The target is a DUF2147 domain-containing protein from Rhodobacterales. Its binding site consists of strand residues, a short loop and a small piece of helix, and the binder is a helical minibinder of 64 residues. All structures and binding outcomes described here are predicted, and none has been measured.

Target sequence: MPSGLGVLLVGDVPVKKLYLTSLFLIFMTTQALARDPVLGVWQAPPDRKGQIGHIQISPCGSMLCGTIIQAYDPSGKEVVTPNVGKRLFWNMKVEGAGAYGGGRVFVPAHNREYDAAMKLQGQKLSVKGCVGPVCQGQVWTRVR

Starting binder: MNLSPEGRKIYKKYSKKVRAAIKKGKKEGVKKSNMLAIIKNMFEQNIDDEEVKKELVKLAKKLL

Folding the sequences together gives this model.
């Protein structure tokens, strides 16, 4: 609601109006993440043991996280591993034009975190871990 | 080293990346073996010239 002339009501921006403006911004930010095209379930390429993981990408606060939701052995049978249910990457931020960055990724084979980024191109998602300007990546394919 | 002019350009570009990554990896406590693996994978994905890759691996091992 605009004040009439505004000047006389500068101090008339009550906590209520500021609160509503703040709530609107928070609500819009949350909706934007919930609709991001990277959300869903992705399949990573086989690891060193030939195991294939499915990773669910979902909002985690104002950022994106990836969780390992299922693993399969080389024959395609579902297996239970200690990594199922664990967060694979977190703090991933939308950067626009299919780019995502500023995240962290855990690489089980190294037992270590790295800086993480992703690039979405259609049904393929390039996911990489980096030490400074040197990166190693994988291409994930959408499951759903 | 006996690199072509094109090979020397590629070597210069990637040696700069290798030095920066090793500095950061040492600061963060990344294992030498993991550093080398990540660096080698970057070479395999981006560099076709085998002599350039060989020289960059030598550099990485020297710095680690």
């Amino acid at each position: 609601m605009p004040s009439g002339l505004g000047v006389l009501l500068v101090g008339d921006v009550p906590v209520k109006k500021l609160y509503l403006t703040s709530l609107f911004l928070i609500f819009m930010t949350t909706q934007a993440l919930a609709r991001d095209p990277v959300l869903g379930v992705w399949q990573a390429p086989p690891d060193r043991k030939g195991q294939i993981g499915h990773i669910q990408i979902s909002p985690c606060g104002s950022m994106l996280c990836g969780t390992i939701i299922q693993a399969y052995d080389p024959s395609g049978k579902e297996v239970v591993t200690p990594n199922v249910g664990k967060r694979l990457f977190w703090n991933m931020k939308v950067e626009g034009a299919g780019a995502y960055g500023g995240g962290r990724v855990f690489v089980p084979a190294h037992n270590r975190e790295y800086d993480a980024a992703m690039k979405l191109q259609g049904q393929k998602l390039s996911v990489k871990g980096c030490v400074g300007p040197v990166c190693q990546g994988q291409v994930w394919t959408r499951v759903r | 080293m006996n690199l072509s002019p094109e090979g020397r350009k590629i070597y210069k570009k990637y040696s700069k990346k290798v030095r920066a990554a090793i500095k950061k990896g040492k600061k963060e406590g990344v294992k030498k073996s993991n550093m080398l693996a990540i660096i080698k994978n970057m070479f395999e994905q981006n560099i076709d010239d085998e002599e350039v890759k060989k020289e960059l691996v030598k550099l990485a091992k020297k710095l680690l």

On the target, Val131, Pro133 and Val134 form a hydrophobic patch around the loop, bordered by the more polar His110, Arg112, Tyr114, Asp115 and Gln136. The binder meets this surface with helix 1, helix 2 and the loop between them. Each variant makes one substitution in the running best, which is initially the starting binder.

Arginine in place of Met35, in binder helix 2, scores far below the starting design. The methionine rests against target Val131, whereas the arginine variant has no reliable predicted binding mode. A charged group is probably hard to accommodate against a valine, which offers nothing to make up for the water it must shed.

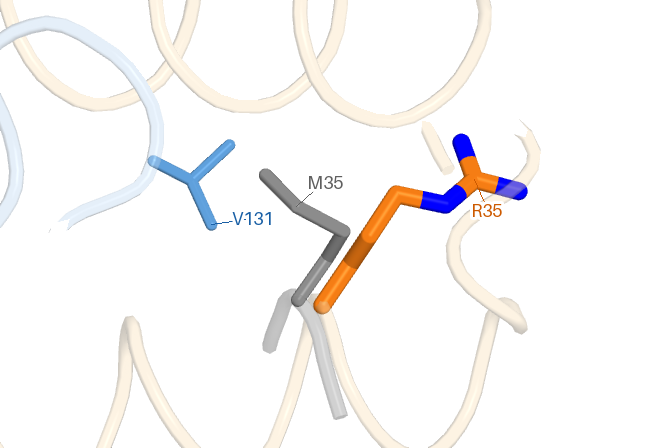
Arginine (orange) in place of binder Met35 (gray), with target Val131 in blue. Dashes in these pictures mark polar contacts in a single prediction; a bond that most other predictions lack is treated as absent in the text.

Glutamate in place of Lys17, in helix 1, is expected to leave affinity about unchanged. Both side chains lie against target Pro133, which suggests that this contact uses their aliphatic stems and depends little on charge. The binder keeps Lys17.

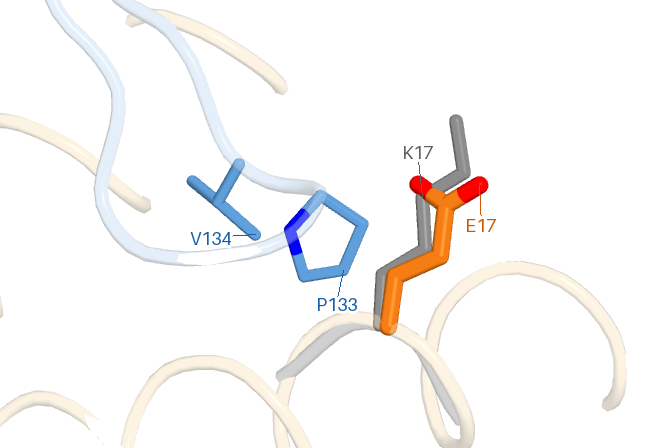
Glutamate in place of binder Lys17, with target Pro133 and Val134.

Serine in place of Ala37, in helix 2, is expected to enhance affinity greatly, and this variant becomes the running best. Alanine and serine alike only graze target Gln136. A hydroxyl may suit this polar edge of the site, but the contacts do not explain so large a gain.

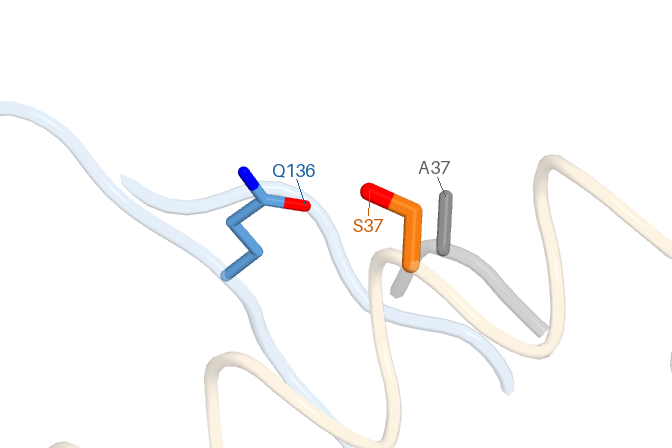
Serine in place of binder Ala37, with target Gln136.

With leucine in place of Ala21, in helix 1, the design scores far below the running best. The alanine's methyl group sits against target Val134, and with leucine the binder can no longer be placed with confidence. Although leucine matches the hydrophobic character of the patch, the helix probably passes too close to leave room for it.

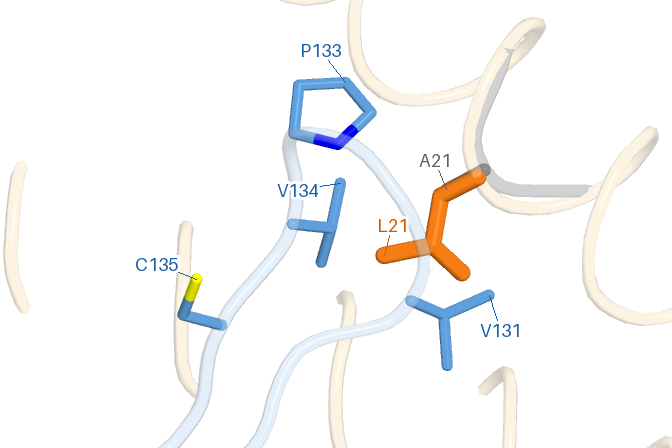
Leucine in place of binder Ala21, laid onto the earlier design's pose, with target Val131, Pro133, Val134 and Cys135.

Tyrosine in place of Asn34, in helix 2, scores above the running best and is carried forward. The asparagine contacts target His110, while the tyrosine reaches both His110 and Tyr114, plausibly because its ring offers a broader surface to these aromatic side chains. Other contacts shift as well. Binder Ile38 trades His110 and Tyr114 for Val131 and Gln136, binder Asn41 loses its packing against Gln136, and the backbone of binder Gly29 gains a hydrogen bond to Arg112.

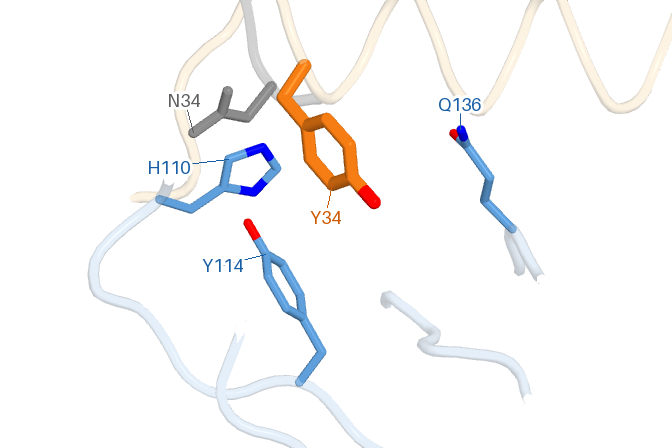
Tyrosine in place of binder Asn34, with target His110, Tyr114 and Gln136.

Asparagine in place of Gly29, in the binder's loop, scores level with the running best. The hydrogen bond to target Arg112 persists, and since it comes from the binder's backbone, the added side chain seems to have little to contribute. Gly29 stays.

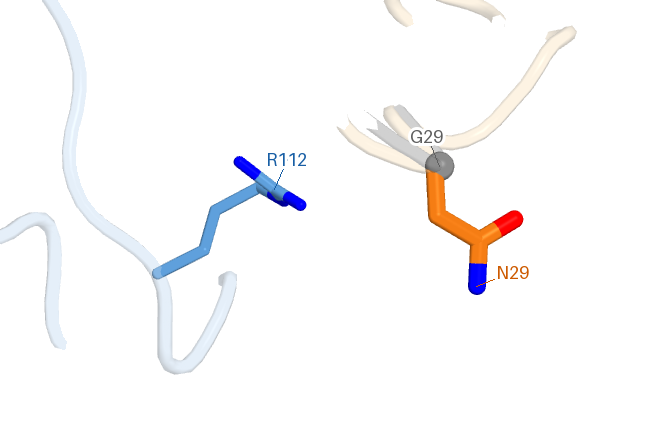
Asparagine in place of binder Gly29, with target Arg112.

At the end of helix 1, asparagine in place of Glu28 is expected to reduce affinity. Both residues make a backbone hydrogen bond to target Arg112, so the contacts alone do not account for the drop. One possibility is that glutamate's negative charge is useful near the arginine, and another is that asparagine supports the helix less well.

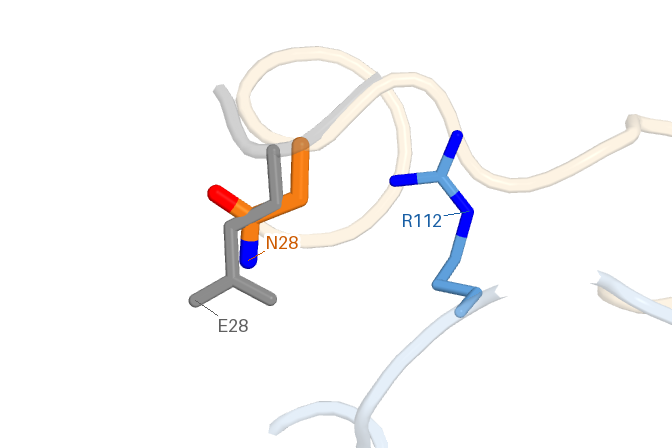
Asparagine in place of binder Glu28, with target Arg112.

Glycine in place of Ala21 is expected to enhance affinity, and it joins Tyr34 and Ser37 in the running best. Where alanine presses on target Val134, glycine only brushes Val131, Pro133 and Val134. On helix 2, Asn41 gains a hydrogen bond to target Gln136, and Ile38 returns to His110 and Tyr114 while leaving Val131. Binder Val30 and Tyr34 both lose contact with Tyr114. Removing the methyl group may let the binder settle more comfortably around the target loop, a reading that also fits the result with leucine.

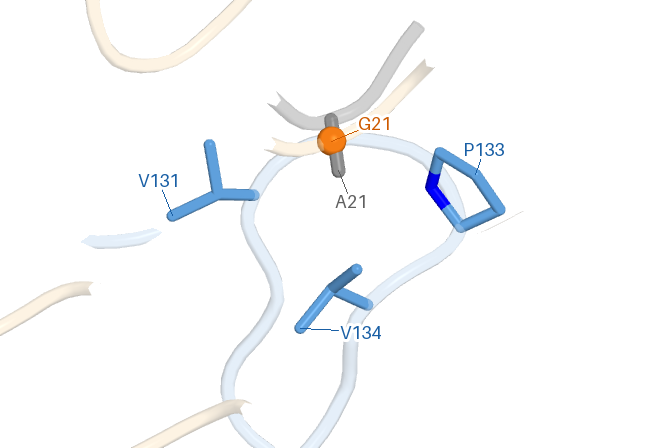
Glycine in place of binder Ala21, with target Val131, Pro133 and Val134.

The variant with tryptophan in place of Met42, in helix 2, scores far below the running best. Tryptophan keeps the contact with target Val134, but binder Ile39 loses its own, and the hydrogen bond from binder Asn41 to Gln136 disappears. New contacts from binder Lys24 to target Gly132 and from binder Met35 to Val134 evidently do not compensate. The rigid indole probably disturbs packing to which a flexible methionine can adapt.

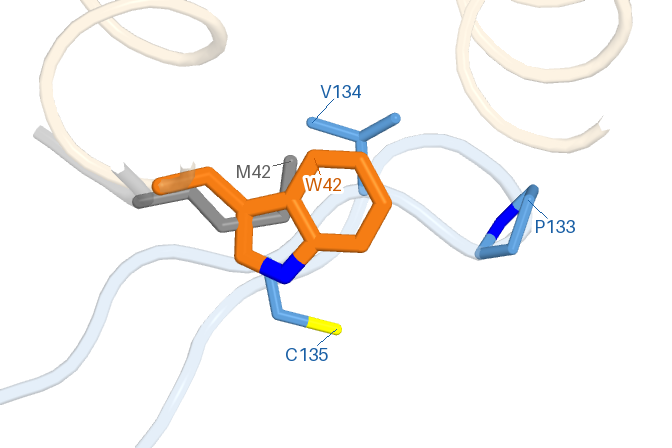
Tryptophan in place of binder Met42, with target Pro133, Val134 and Cys135.

Glycine in place of Ala20, in helix 1, makes little difference to predicted affinity. The alanine's contact with target Pro133 fades to a light touch, while binder Met42 picks up target Cys135. Either these changes offset each other or neither matters much, and Ala20 is retained.

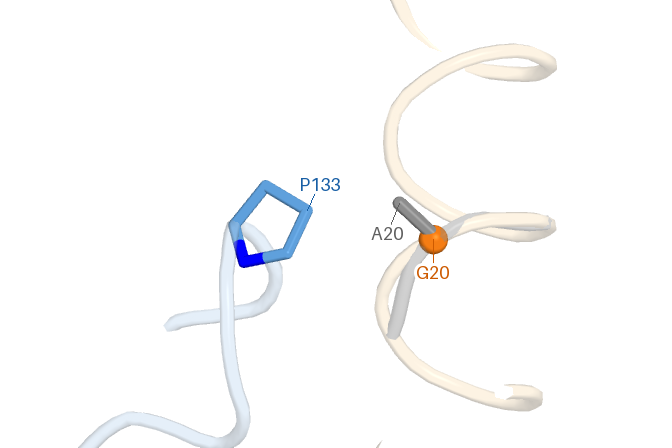
Glycine in place of binder Ala20, with target Pro133.

Tryptophan in place of Val18, also in helix 1, is expected to reduce affinity sharply. Neither residue does more than skim target Val134, and the changes appear on helix 2. There Ile38 gains a contact with target Gln136, but Ile39 comes away from Val134, and Gln45 loses its hydrogen bond to the backbone of target Gly137. The large ring may be altering how the two binder helices sit together.

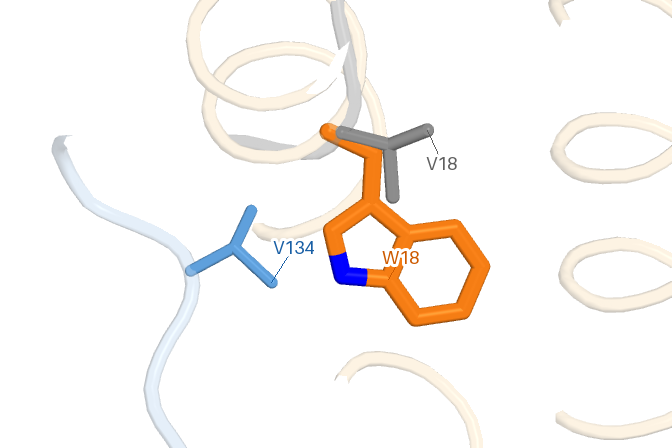
Tryptophan in place of binder Val18, with target Val134.

With glycine in place of Ser37, the design scores about the same as the running best, so serine remains. Both make only marginal contact with target Gln136. Because glycine does as well without a hydroxyl, a specific hydrogen bond is an unlikely explanation for serine's advantage over alanine.

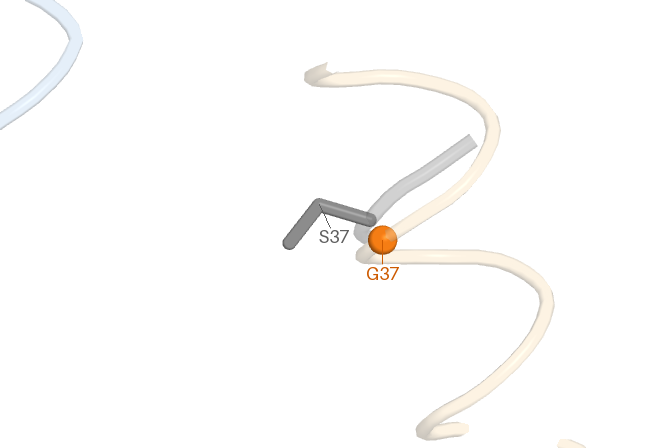
Glycine in place of binder Ser37, with no target residue near enough to be drawn.

Asparagine in place of Ile38, in helix 2, scores far below the running best. The isoleucine spans target His110, Tyr114 and Val134, linking the aromatic part of the site to the hydrophobic patch, and the variant yields no dependable model of the complex. A smaller, polar amide is probably a poor substitute for that branched hydrocarbon surface.

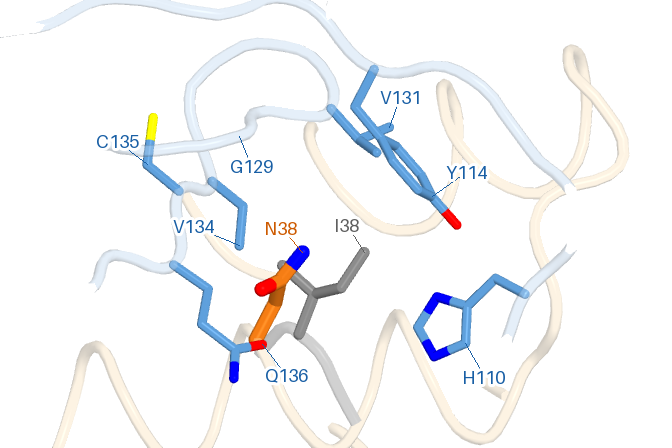
Asparagine in place of binder Ile38, with target residues including His110, Tyr114, Val131, Val134 and Gln136.

Isoleucine in place of Gly21 is expected to reduce affinity greatly. Glycine lies lightly against target Val131, Pro133 and Val134, whereas with isoleucine the binder's position becomes uncertain. Glycine thus ranks above alanine at this position, and both larger residues fare very poorly, which points to a shortage of space.

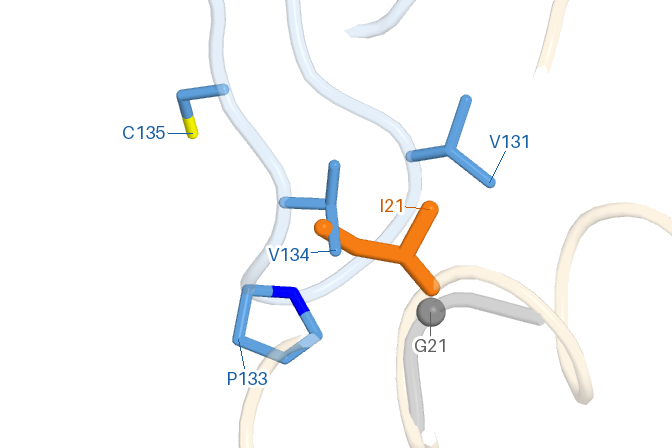
Isoleucine in place of binder Gly21, laid onto the earlier design's pose, with target Val131, Pro133, Val134 and Cys135.

In the binder's loop, aspartate in place of Val30 scores far below the running best. The valine leans on target Arg112, and no convincing bound arrangement emerges for the aspartate. A nearby arginine does not guarantee a salt bridge: this position probably needs nonpolar packing, whether against the arginine or within the binder itself.

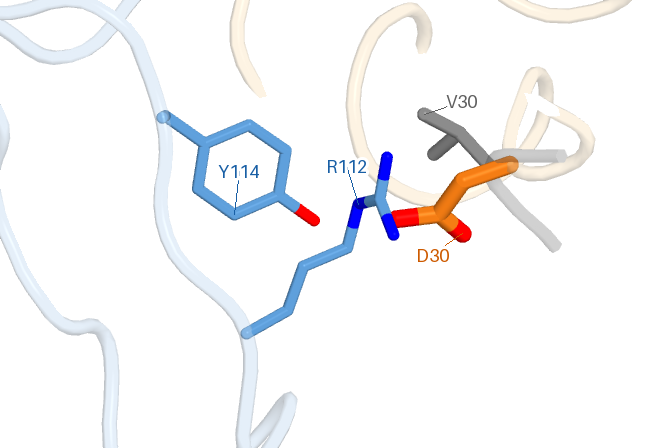
Aspartate in place of binder Val30, laid onto the earlier design's pose, with target Arg112 and Tyr114.

Proline in place of Gly29 is expected to reduce affinity by a wide margin. In the running best, the glycine makes only glancing contact with target Arg112, yet with proline the prediction does not settle on a trustworthy complex. Since asparagine is tolerated here, the likely cause is proline's restricted backbone, which may distort the turn between the helices.

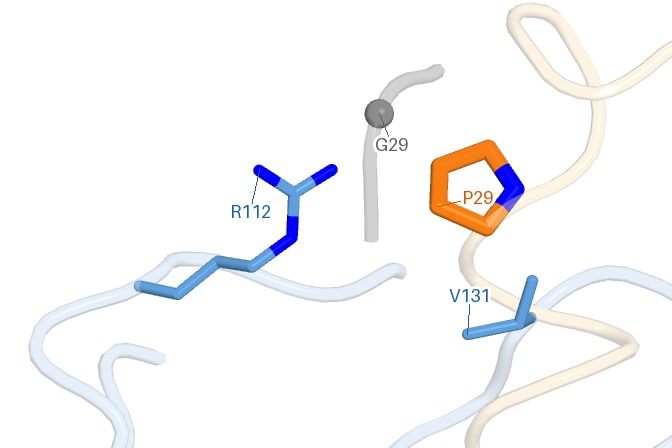
Proline in place of binder Gly29, laid onto the earlier design's pose, with target Arg112 and Val131.

The best design overall has glycine in place of Ala21, tyrosine in place of Asn34 and serine in place of Ala37. It scores far above the starting binder, and its interface is predicted with confidence.

Final binder: MNLSPEGRKIYKKYSKKVRAGIKKGKKEGVKKSYMLSIIKNMFEQNIDDEEVKKELVKLAKKLL

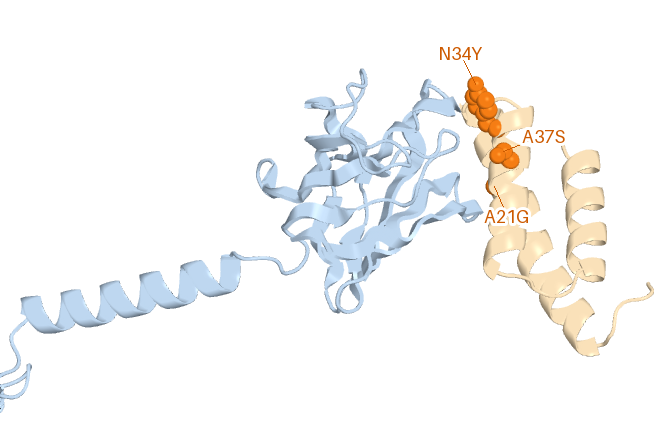
The whole final complex, with the target in pale blue, the binder in pale orange and the side chains that differ from the start as orange spheres.

Against this target, the predictions favor medium-sized hydrophobic side chains on binder helix 2: Met35 against target Val131, Ile39 and Met42 against Val134, and Ile38 across His110, Tyr114 and Val134. They also favor glycine at binder position 21, where helix 1 passes the target loop, tyrosine at 34 beside His110, and Glu28 and a nonpolar Val30 beside Arg112. At position 37, serine ranks well above alanine and glycine does about as well, for reasons that remain unclear. Polar contacts complete the modelled interface, though no variant tests them directly: binder Lys24 forms a salt bridge with Asp115, and binder Asn41 and Gln45 form hydrogen bonds to Gln136 and the Gly137 backbone, respectively.

Binder positions 17 and 20 appear more forgiving. The predictions argue against charged or polar replacements for the hydrophobic residues at 30, 35 and 38, bulky side chains at 21, tryptophan at 18 or 42, asparagine at 28, and proline at 29.